Mutations in a minibinder designed against the F-box protein SKIP3

The binder covers a mostly helical surface near the N terminus of SKIP3, an F-box protein from Brassicaceae. This surface runs from a charged stretch, rich in arginine and lysine, across a broad hydrophobic patch to an edge where the target's C-terminal tail lies close by. The binder has 87 residues and lays two helices against it. All structures and binding effects described here are computed, not measured.

Target sequence: MIRLRTLIEKNRSESRKKIVSSTLDSLPEGCISNIISFTSPEDACVAAAVSKIFESAVKSDIVWEKFLPTDYESLITPSRVFSSKKELYFSLCNDPLLIEDGKMSLWLEKASGKRCIMLSATAMNLSSMADMSQRFLWIPCPESRFETVAALREAYRFEFNCRMNTRVLSLRTRYSVYIVFKKADNWCGFKGVSIEAVVGIVGEESFRSFICFDTHGKGQARKRKVVAKPELREDGWMETEIGEFYNEGGLMSSDEVEISTVEGKYAQQKRGLVILGIEIRPAKILEEFSVCRL

Starting binder sequence: PPPLSPPSRRRRRRRRRRLRRLMAELERLIREFEALVEEFKALLPATASGGSSEEQREEYESMAKEIFFSYMKIKLLAREIQRLLAS

Co-folded model of the target and the binder:
Amino acid sequence: MIRLRTLIEKNRSESRKKIVSSTLDSLPEGCISNIISFTSPEDACVAAAVSKIFESAVKSDIVWEKFLPTDYESLITPSRVFSSKKELYFSLCNDPLLIEDGKMSLWLEKASGKRCIMLSATAMNLSSMADMSQRFLWIPCPESRFETVAALREAYRFEFNCRMNTRVLSLRTRYSVYIVFKKADNWCGFKGVSIEAVVGIVGEESFRSFICFDTHGKGQARKRKVVAKPELREDGWMETEIGEFYNEGGLMSSDEVEISTVEGKYAQQKRGLVILGIEIRPAKILEEFSVCRL
Amino acid sequence: PPPLSPPSRRRRRRRRRRLRRLMAELERLIREFEALVEEFKALLPATASGGSSEEQREEYESMAKEIFFSYMKIKLLAREIQRLLAS
């Protein structure tokens, strides 16, 4: 049985929802789409899920044109036809492109539209180490977007170095950098090993950290600094965060990011690391936004 | 653990006070939202005509974002109020 007070309060709440909707509808046609276009792809999708006004407005190409990178036309082939800018946007999110002769892959982060990059293992200078302290085989991998991946045959000191021009990245964006890998059946030698990683824009202060490839429980040496540990990805690969950098960017930028590791003097034999590449994607926003403080 | 019987008088009194507080907050947010939309409408002729300065465009975008997030906050609060009314 519904009490009269509850019914009165329910009607009052419904009346207030009508006021808010009619207030928003008083805006000229197209303004609602413009309002959404100044937010983010994530915000637009959330709004569309809870508001019929925004659900309708989010279908407009004006919204998705604003969320697409300004040079988006250079990212599609002339033979591809999309029924809407929304379809194009999600195509660029879900279907990573190969660029730089297959040495890089590019896609958009779904929530923000910011550019993400994967560098192929071929860009990591794995075979150019002077002392032959590591040996890799280049094997095909059906699960990789790249022609080959690097399979560690043996290493006593594991190192890599790569550089990338930041022009391909989004402006004024903090990026996190990951090494993406798998364990082969002959995985060995990484227990208790930490590797120093250095990430930064060339000529600027670098981000320094320690990383590992083996999740050997809670027993890490208490005398070591905090070590970044591998995590399982949804695609079945593992990833370990190497570091972060800020990309100021700009049309005239010649900035490069450098990503490197140096294993210390402890040279135990290692095997079975299979490297997909280095992934560079927008850092998570650490500031908590809470709309449900109620 | 939930009670096996109807809520106690003290629990019902606390729930009722919370509901009144949320309704008052909803009314305040709606008034602020209406004022914000009216202020935004006053900007439209200057910014939509194409003769606007960069500073005017930034104000328009900032206010548009504020309208969006204010609306979303109201929607979430209204949903919480309806949840309380249904329980």
């Amino acid at each position: 049985m519904i009490r009269l007070r509850t019914l009165i309060e329910k009607n009052r709440s419904e009346s207030r929802k009508k006021i808010v909707s009619s207030t928003l509808d008083s805006l000229p046609e197209g303004c609602i789409s413009n309002i959404i276009s100044f937010t983010s792809p994530e915000d637009a999708c959330v709004a569309a899920a809870v508001s019929k006004i925004f659900e309708s407005a989010v279908k407009s190409d004006i919204v998705w044109e604003k969320f697409l990178p300004t040079d988006y036309e250079s990212l599609i082939t002339p033979s591809r036809v999309f029924s809407s800018k929304k379809e194009l946007y999600f195509s660029l999110c879900n279907d990573p492109l190969l660029i730089e002769d297959g040495k890089m892959s590019l896609w958009l982060e779904k929530a923000s539209g910011k550019r993400c990059i994967m560098l192929s293992a071929t860009a990591m200078n794995l075979s150019s180490m002077a002392d032959m302290s590591q040996r890799f085989l280049w094997i095909p991998c059906p699960e990789s977007r790249f022609e080959t991946v690097a399979a560690l045959r043996e290493a006593y000191r594991f190192e890599f170095n790569c550089r990338m021009n930041t022009r391909v990245l989004s402006l004024r964006t903090r990026y996190s950098v990951y090494i993406v890998f798998k364990k082969a059946d002959n995985w060995c030698g990484f227990k208790g090993v930490s590797i120093e990683a250095v990430v930064g824009i060339v000529g600027e202060e670098s981000f320094r950290s320690f990383i590992c490839f083996d999740t050997h429980g809670k027993g890490q040496a208490r005398k070591r600094k905090v070590v970044a540990k591998p995590e399982l990805r949804e695609d079945g690969w593992m990833e370990t965060e190497i570091g972060e950098f800020y990309n100021e960017g700009g049309l005239m930028s010649s900035d490069e990011v450098e990503i490197s590791t140096v294993e210390g003097k402890y040279a135990q034999q290692k095997r079975g690391l299979v490297i997909l590449g280095i992934e560079i994607r927008p850092a998570k926003i650490l500031e908590e936004f809470s709309v449900c403080r109620l | 653990p939930p009670p096996l019987s109807p809520p106690s008088r003290r629990r019902r009194r606390r729930r009722r006070r919370r509901l009144r507080r949320l309704m008052a907050e909803l009314e305040r947010l709606i008034r602020e939202f209406e004022a914000l939309v009216e202020e935004f409408k006053a900007l439209l002729p200057a910014t939509a005509s194409g003769g606007s300065s960069e500073e005017q465009r930034e104000e328009y975008e900032s206010m548009a974002k504020e309208i969006f997030f204010s609306y979303m906050k109201i929607k979430l609060l209204a949903r919480e109020i309806q949840r309380l009314l249904a329980s």

Each round mutates the running best, initially the starting binder, and is compared with it. Mutated positions always belong to the binder.

Round 1. The mutation is L to V at position 77, in the second helix, where the leucine has no consistent contact with the target. If this change were made, predicted binding would probably be about the same. The valine also stays clear of the target, which may explain the tolerance, although the binder's neighbouring A78 loses its contact with target K17. The mutation is not kept.

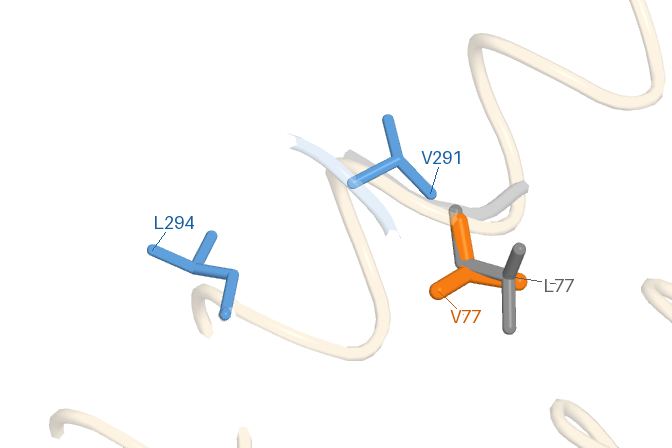
L to V at position 77 with target V291 and L294, showing the old side chain in gray, the new one in orange and target residues in blue. Only one of the repeated predictions is pictured each time, with dashes for its possible hydrogen bonds; the text counts only contacts that most of the models share.

Round 2. The mutation is E to L at position 61, a second-helix site that rests against target F38. It appears to impair predicted binding severely. The variant cannot be placed reliably on the target and is dropped. Leucine would ordinarily suit an aromatic neighbour, so the contact with F38 does not explain the loss.

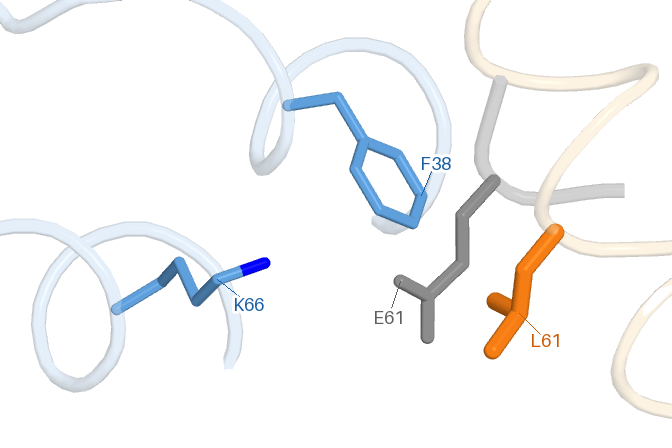
E to L at position 61, with target F38 and K66.

Round 3. This round combines M to L at position 23, Y to L at position 71 and L to F at position 85. Binder M23, in the first helix, touches target R12. In the second, Y71 sits among target V20, L24, S51 and F54 and hydrogen bonds to S51, while L85 meets target E9 and K10. Their joint effect is to reduce predicted binding sharply. No dependable binding mode emerges, and the set is discarded. Leucine may fill the tyrosine's site poorly, but the mutations cannot be judged separately.

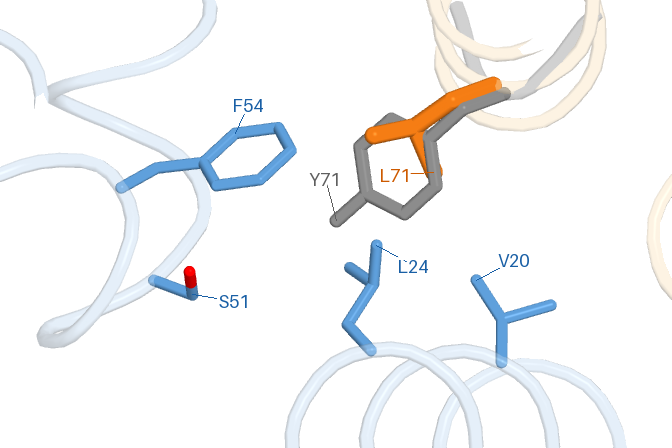
Y to L at position 71, with target V20, L24, S51 and F54.

Round 4. The mutations are V to A at position 37, L to F at position 44 and E to Q at position 61. On the first helix, V37 contacts target T23 and L27, and L44 contacts target P28 and C31; on the second, E61 lies against target F38. The direction of predicted binding is steeply downward. The variant's placement is uncertain, and it is set aside. Alanine could leave a gap and phenylalanine could crowd its neighbours, though round 2 suggests that losing the glutamate might also matter.

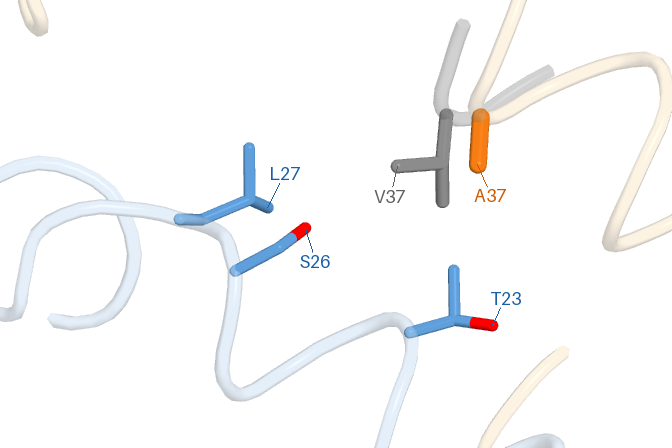
V to A at position 37, with target T23, S26 and L27.

Round 5. The first helix receives E to K at position 27, F to M at position 33 and E to V at position 34. Binder E27 forms salt bridges with target R12 and R16, F33 covers target V20, T23 and L24, and E34 grazes target I19 and T23. Computed affinity registers a large drop. No credible complex is obtained, and the running best stands. A lysine facing arginines would be expected to repel them, and methionine lacks phenylalanine's broad face, but neither effect is isolated.

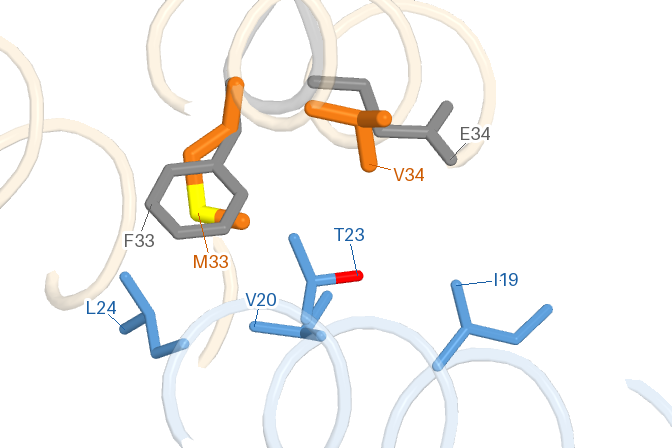
F to M at position 33 and E to V at position 34, with target I19, V20, T23 and L24.

Round 6. The mutation is L to V at position 19, where the first helix only brushes target E9. Were it made, binding would be expected to stay much as it is. Valine keeps the same marginal contact, so little seems to depend on this side chain. Elsewhere, binder Q82 shifts its hydrogen bond from target K17 to S13. The mutation is not carried forward.

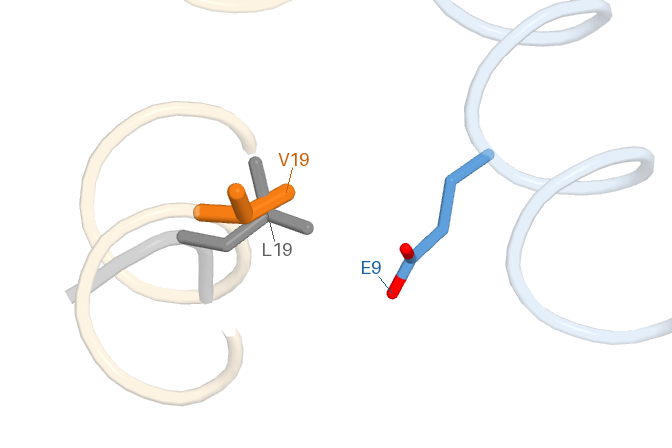
L to V at position 19, with target E9.

Round 7. The mutations are M to W at position 23 and, in the second helix, K to E at position 65 and R to Y at position 79. Binder M23 touches target R12, K65 leans on target F38, and R79 just reaches target V50. Together they appear to weaken predicted binding greatly. The tryptophan spreads over target E9, R12 and S13, but E65 hardly reaches F38 and Y79 finds no lasting partner. Reduced cover of F38 is one possible cause, and the tryptophan's wider contact does not rescue the set, which is dropped.

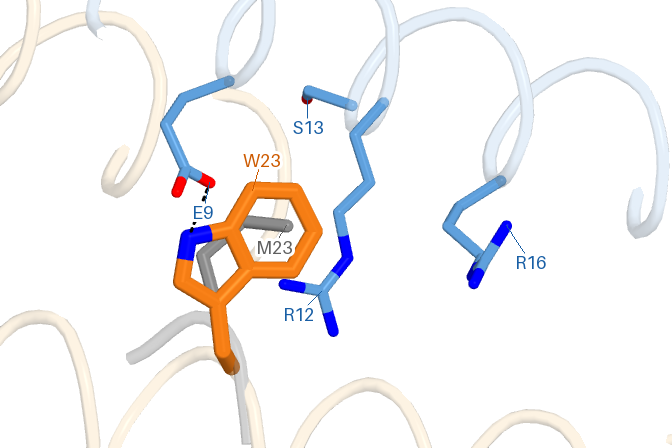
M to W at position 23, with target E9, R12, S13 and R16.

Round 8. The mutation is R to E at position 16, where a first-helix arginine lies near the similarly charged R3 and R5 of the target. What this does, in essence, is leave predicted binding as it was. The like-charge pairing disappears, but the glutamate gains no stable partner, and binder Q82 loses its hydrogen bond to target K17. The repulsion probably costs little at this edge of the interface. The running best is unchanged.

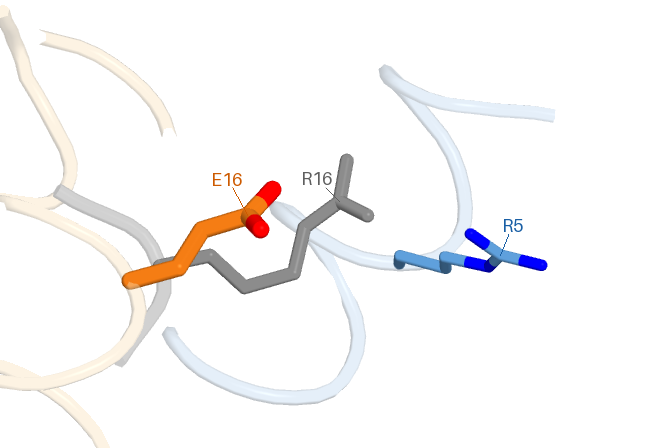
R to E at position 16, with target R5.

Round 9. The second helix receives A to Y at position 64, F to L at position 68 and Q to E at position 82. Binder A64 sits against target I35 and F38, F68 nestles among target I35, T39, D43, A47 and F54, and Q82 hydrogen bonds to target K17. In sum, predicted binding moves far downward. With no trustworthy arrangement of the chains, new contacts cannot be assigned. Tyrosine may be too large for the alanine's space and leucine too small for the phenylalanine's. The set is not kept.

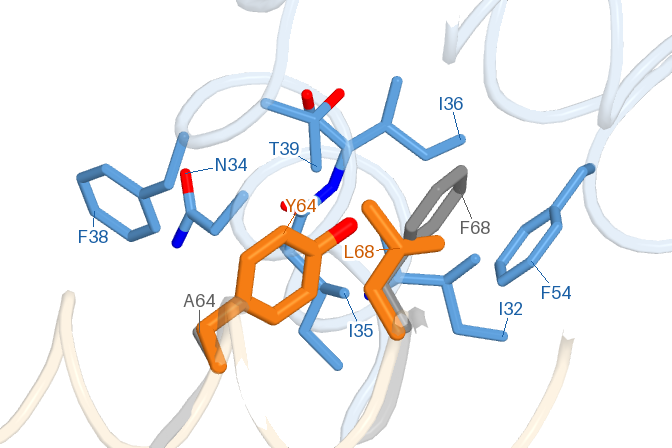
F to L at position 68 and A to Y at position 64, overlaid on the running best's pose, with target I35, I36, F38, T39 and F54.

Round 10. The mutations are R to H at position 12, E to W at position 34 and Y to V at position 71. Binder R12, in the first helix, lies near target R3, E34 skims target I19 and T23, and Y71 occupies the site lined by target V20, L24, S51 and F54. Modelled affinity comes out much lower. The variant has no well-defined position on the target and is discarded. As in round 3, an aliphatic residue replaces the ring at position 71, which is suggestive, although other mutations accompany it both times.

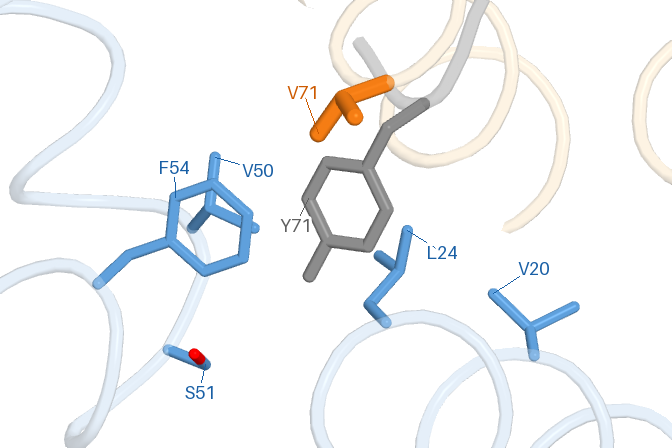
Y to V at position 71, with target V20, L24, V50, S51 and F54.

Round 11. The mutation is F to Y at position 69, whose ring extends from the second helix to touch target D43. If it were made, predicted binding would probably improve. The tyrosine retains that contact, adds one with target T39 and hydrogen bonds to D43. The side chains differ only by a hydroxyl, so the gain plausibly comes from giving the aspartate a polar partner while preserving the ring. This variant becomes the running best.

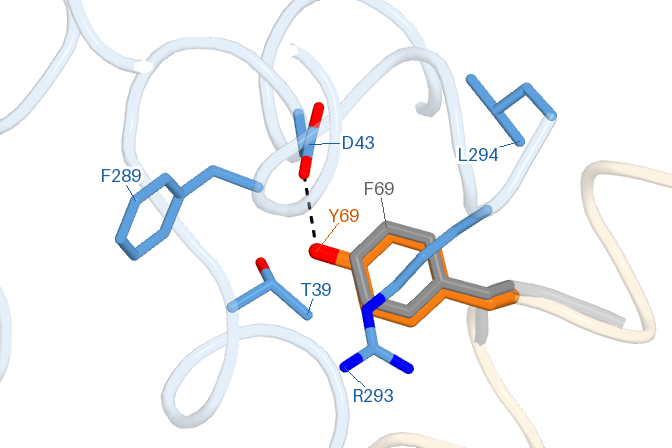
F to Y at position 69, with target T39, D43, F289, R293 and L294.

Round 12. This round combines A to L at position 64, K to R at position 65 and M to F at position 72, all in the second helix. Binder A64 meets target I35 and F38, K65 also meets F38, and M72 lies across target V46, A47, V50 and F54. The combination appears to impair modelled binding heavily. It yields no reliable complex and is dropped. Every replacement is larger than the original, so crowding is a reasonable inference, though it cannot be pinned on one position.

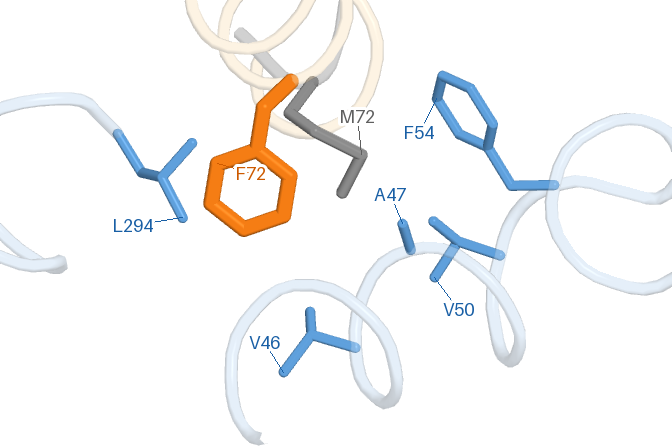
M to F at position 72, overlaid on the running best's pose, with target V46, A47, V50, F54 and L294.

Round 13. The mutation is A to D at position 64, where the alanine's methyl group faces target I35 and F38. Its effect is to cut predicted binding drastically. No convincing bound structure is found, and the alanine stays. Aspartate would push both extra bulk and a charge against hydrophobic side chains. A snug, nonpolar site would account for this result and would also fit the losses in the sets containing tyrosine or leucine here.

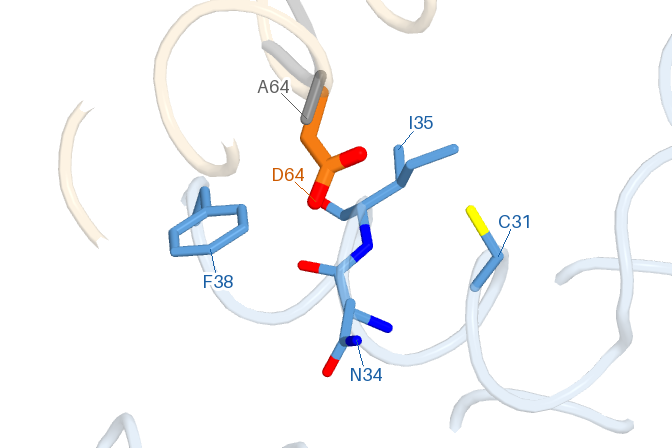
A to D at position 64, overlaid on the running best's pose, with target C31, N34, I35 and F38.

Round 14. The mutations are M to N at position 23, Y to H at position 71 and L to F at position 76. Binder M23 touches target R12, and Y71 contacts target V20, L24 and F54 and hydrogen bonds to S51. In the running best, the second helix's L76 meets L294 of the target's tail. The direction of predicted binding is upward. N23 keeps the contact with target R12 and hydrogen bonds to target R16, H71 retains only target L24 and F54, and F76 reaches both V291 and L294 in the tail. Elsewhere, binder F68 gains target I36, while E27 loses its salt bridge to target R12, I74 loses target V20 and L85 loses target K10. The new hydrogen bond and broader tail contact may outweigh these losses, and histidine may preserve a useful flat ring, but no single mutation can be credited. All three enter the running best.

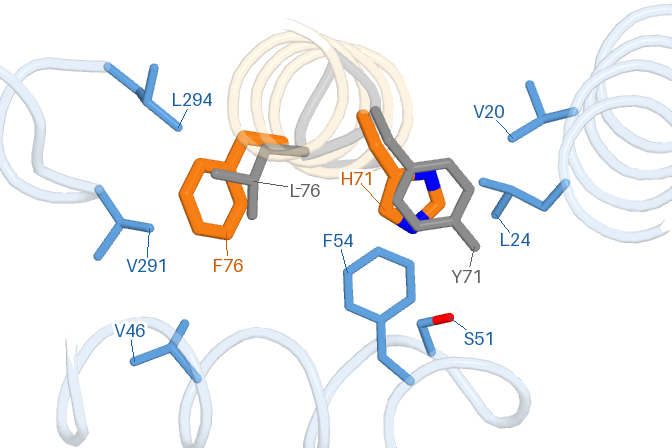
Y to H at position 71 and L to F at position 76, with target V20, L24, V46, S51, F54, V291 and L294.

Round 15. The mutation is Q to E at position 82, which now makes only glancing contact with target S13. Computed affinity reads essentially flat. The glutamate hydrogen bonds to S13 and forms a salt bridge with target K17, and binder E27 regains its bridge to target R12. Such polar pairs may do little more than repay the cost of displacing water. The result hints that the loss in round 9 arises at position 64, 68 or both, although the background differs. The mutation is not kept.

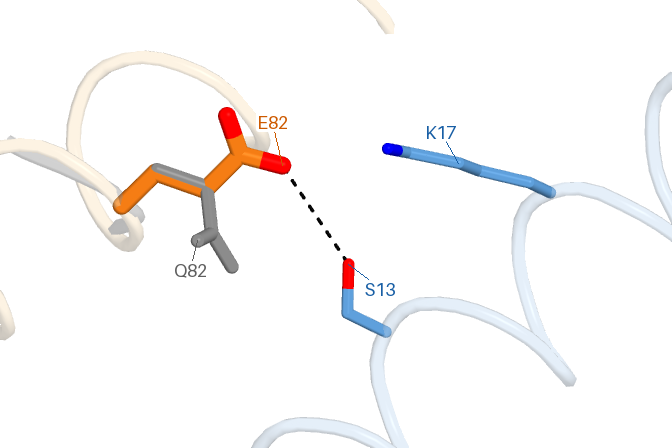
Q to E at position 82, with target S13 and K17.

The best design overall is that of round 14, which is predicted to bind better than the starting binder. It carries M to N at position 23, F to Y at position 69, Y to H at position 71 and L to F at position 76.

Final binder sequence: PPPLSPPSRRRRRRRRRRLRRLNAELERLIREFEALVEEFKALLPATASGGSSEEQREEYESMAKEIFYSHMKIKFLAREIQRLLAS

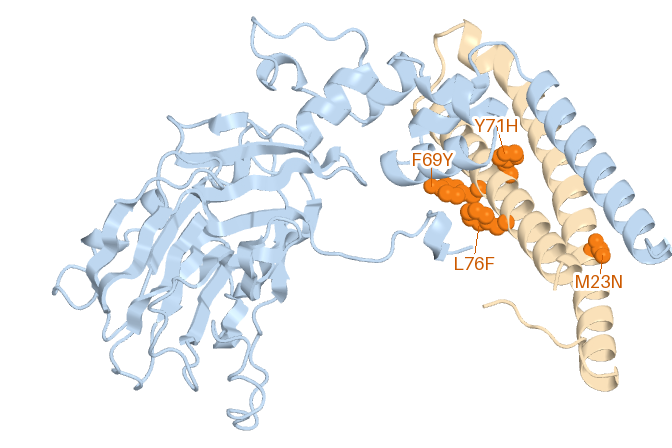
The whole final complex, with the target in pale blue, the binder in pale orange and side chains that differ from the start as orange spheres.

Against SKIP3, the predictions favor a closely fitted hydrophobic core bordered by polar partners. On the binder's first helix, nonpolar I30, F33, V37, F40 and L44 follow the target from V20 to I35, while polar N23 and acidic E27 engage target R16. On the second, a small A64 fits against target I35 and F38, flanked by E61 and K65, and aromatic F68 and flexible M72 cover the area around target A47. The most clearly supported gain is a tyrosine at position 69, which in the final model hydrogen bonds to target D43 and the backbone of target F289. N23, H71 and the tail-facing F76 are favored as a group.

The predictions argue directly against aspartate at position 64 and leucine at position 61. On the weaker evidence of combined mutations, they also disfavor bulk at position 64, aliphatic replacements for the rings at positions 33, 68 and 71, and a positive charge at position 27. The single mutations at the peripheral positions 16, 19, 77 and 82 bring no predicted advantage.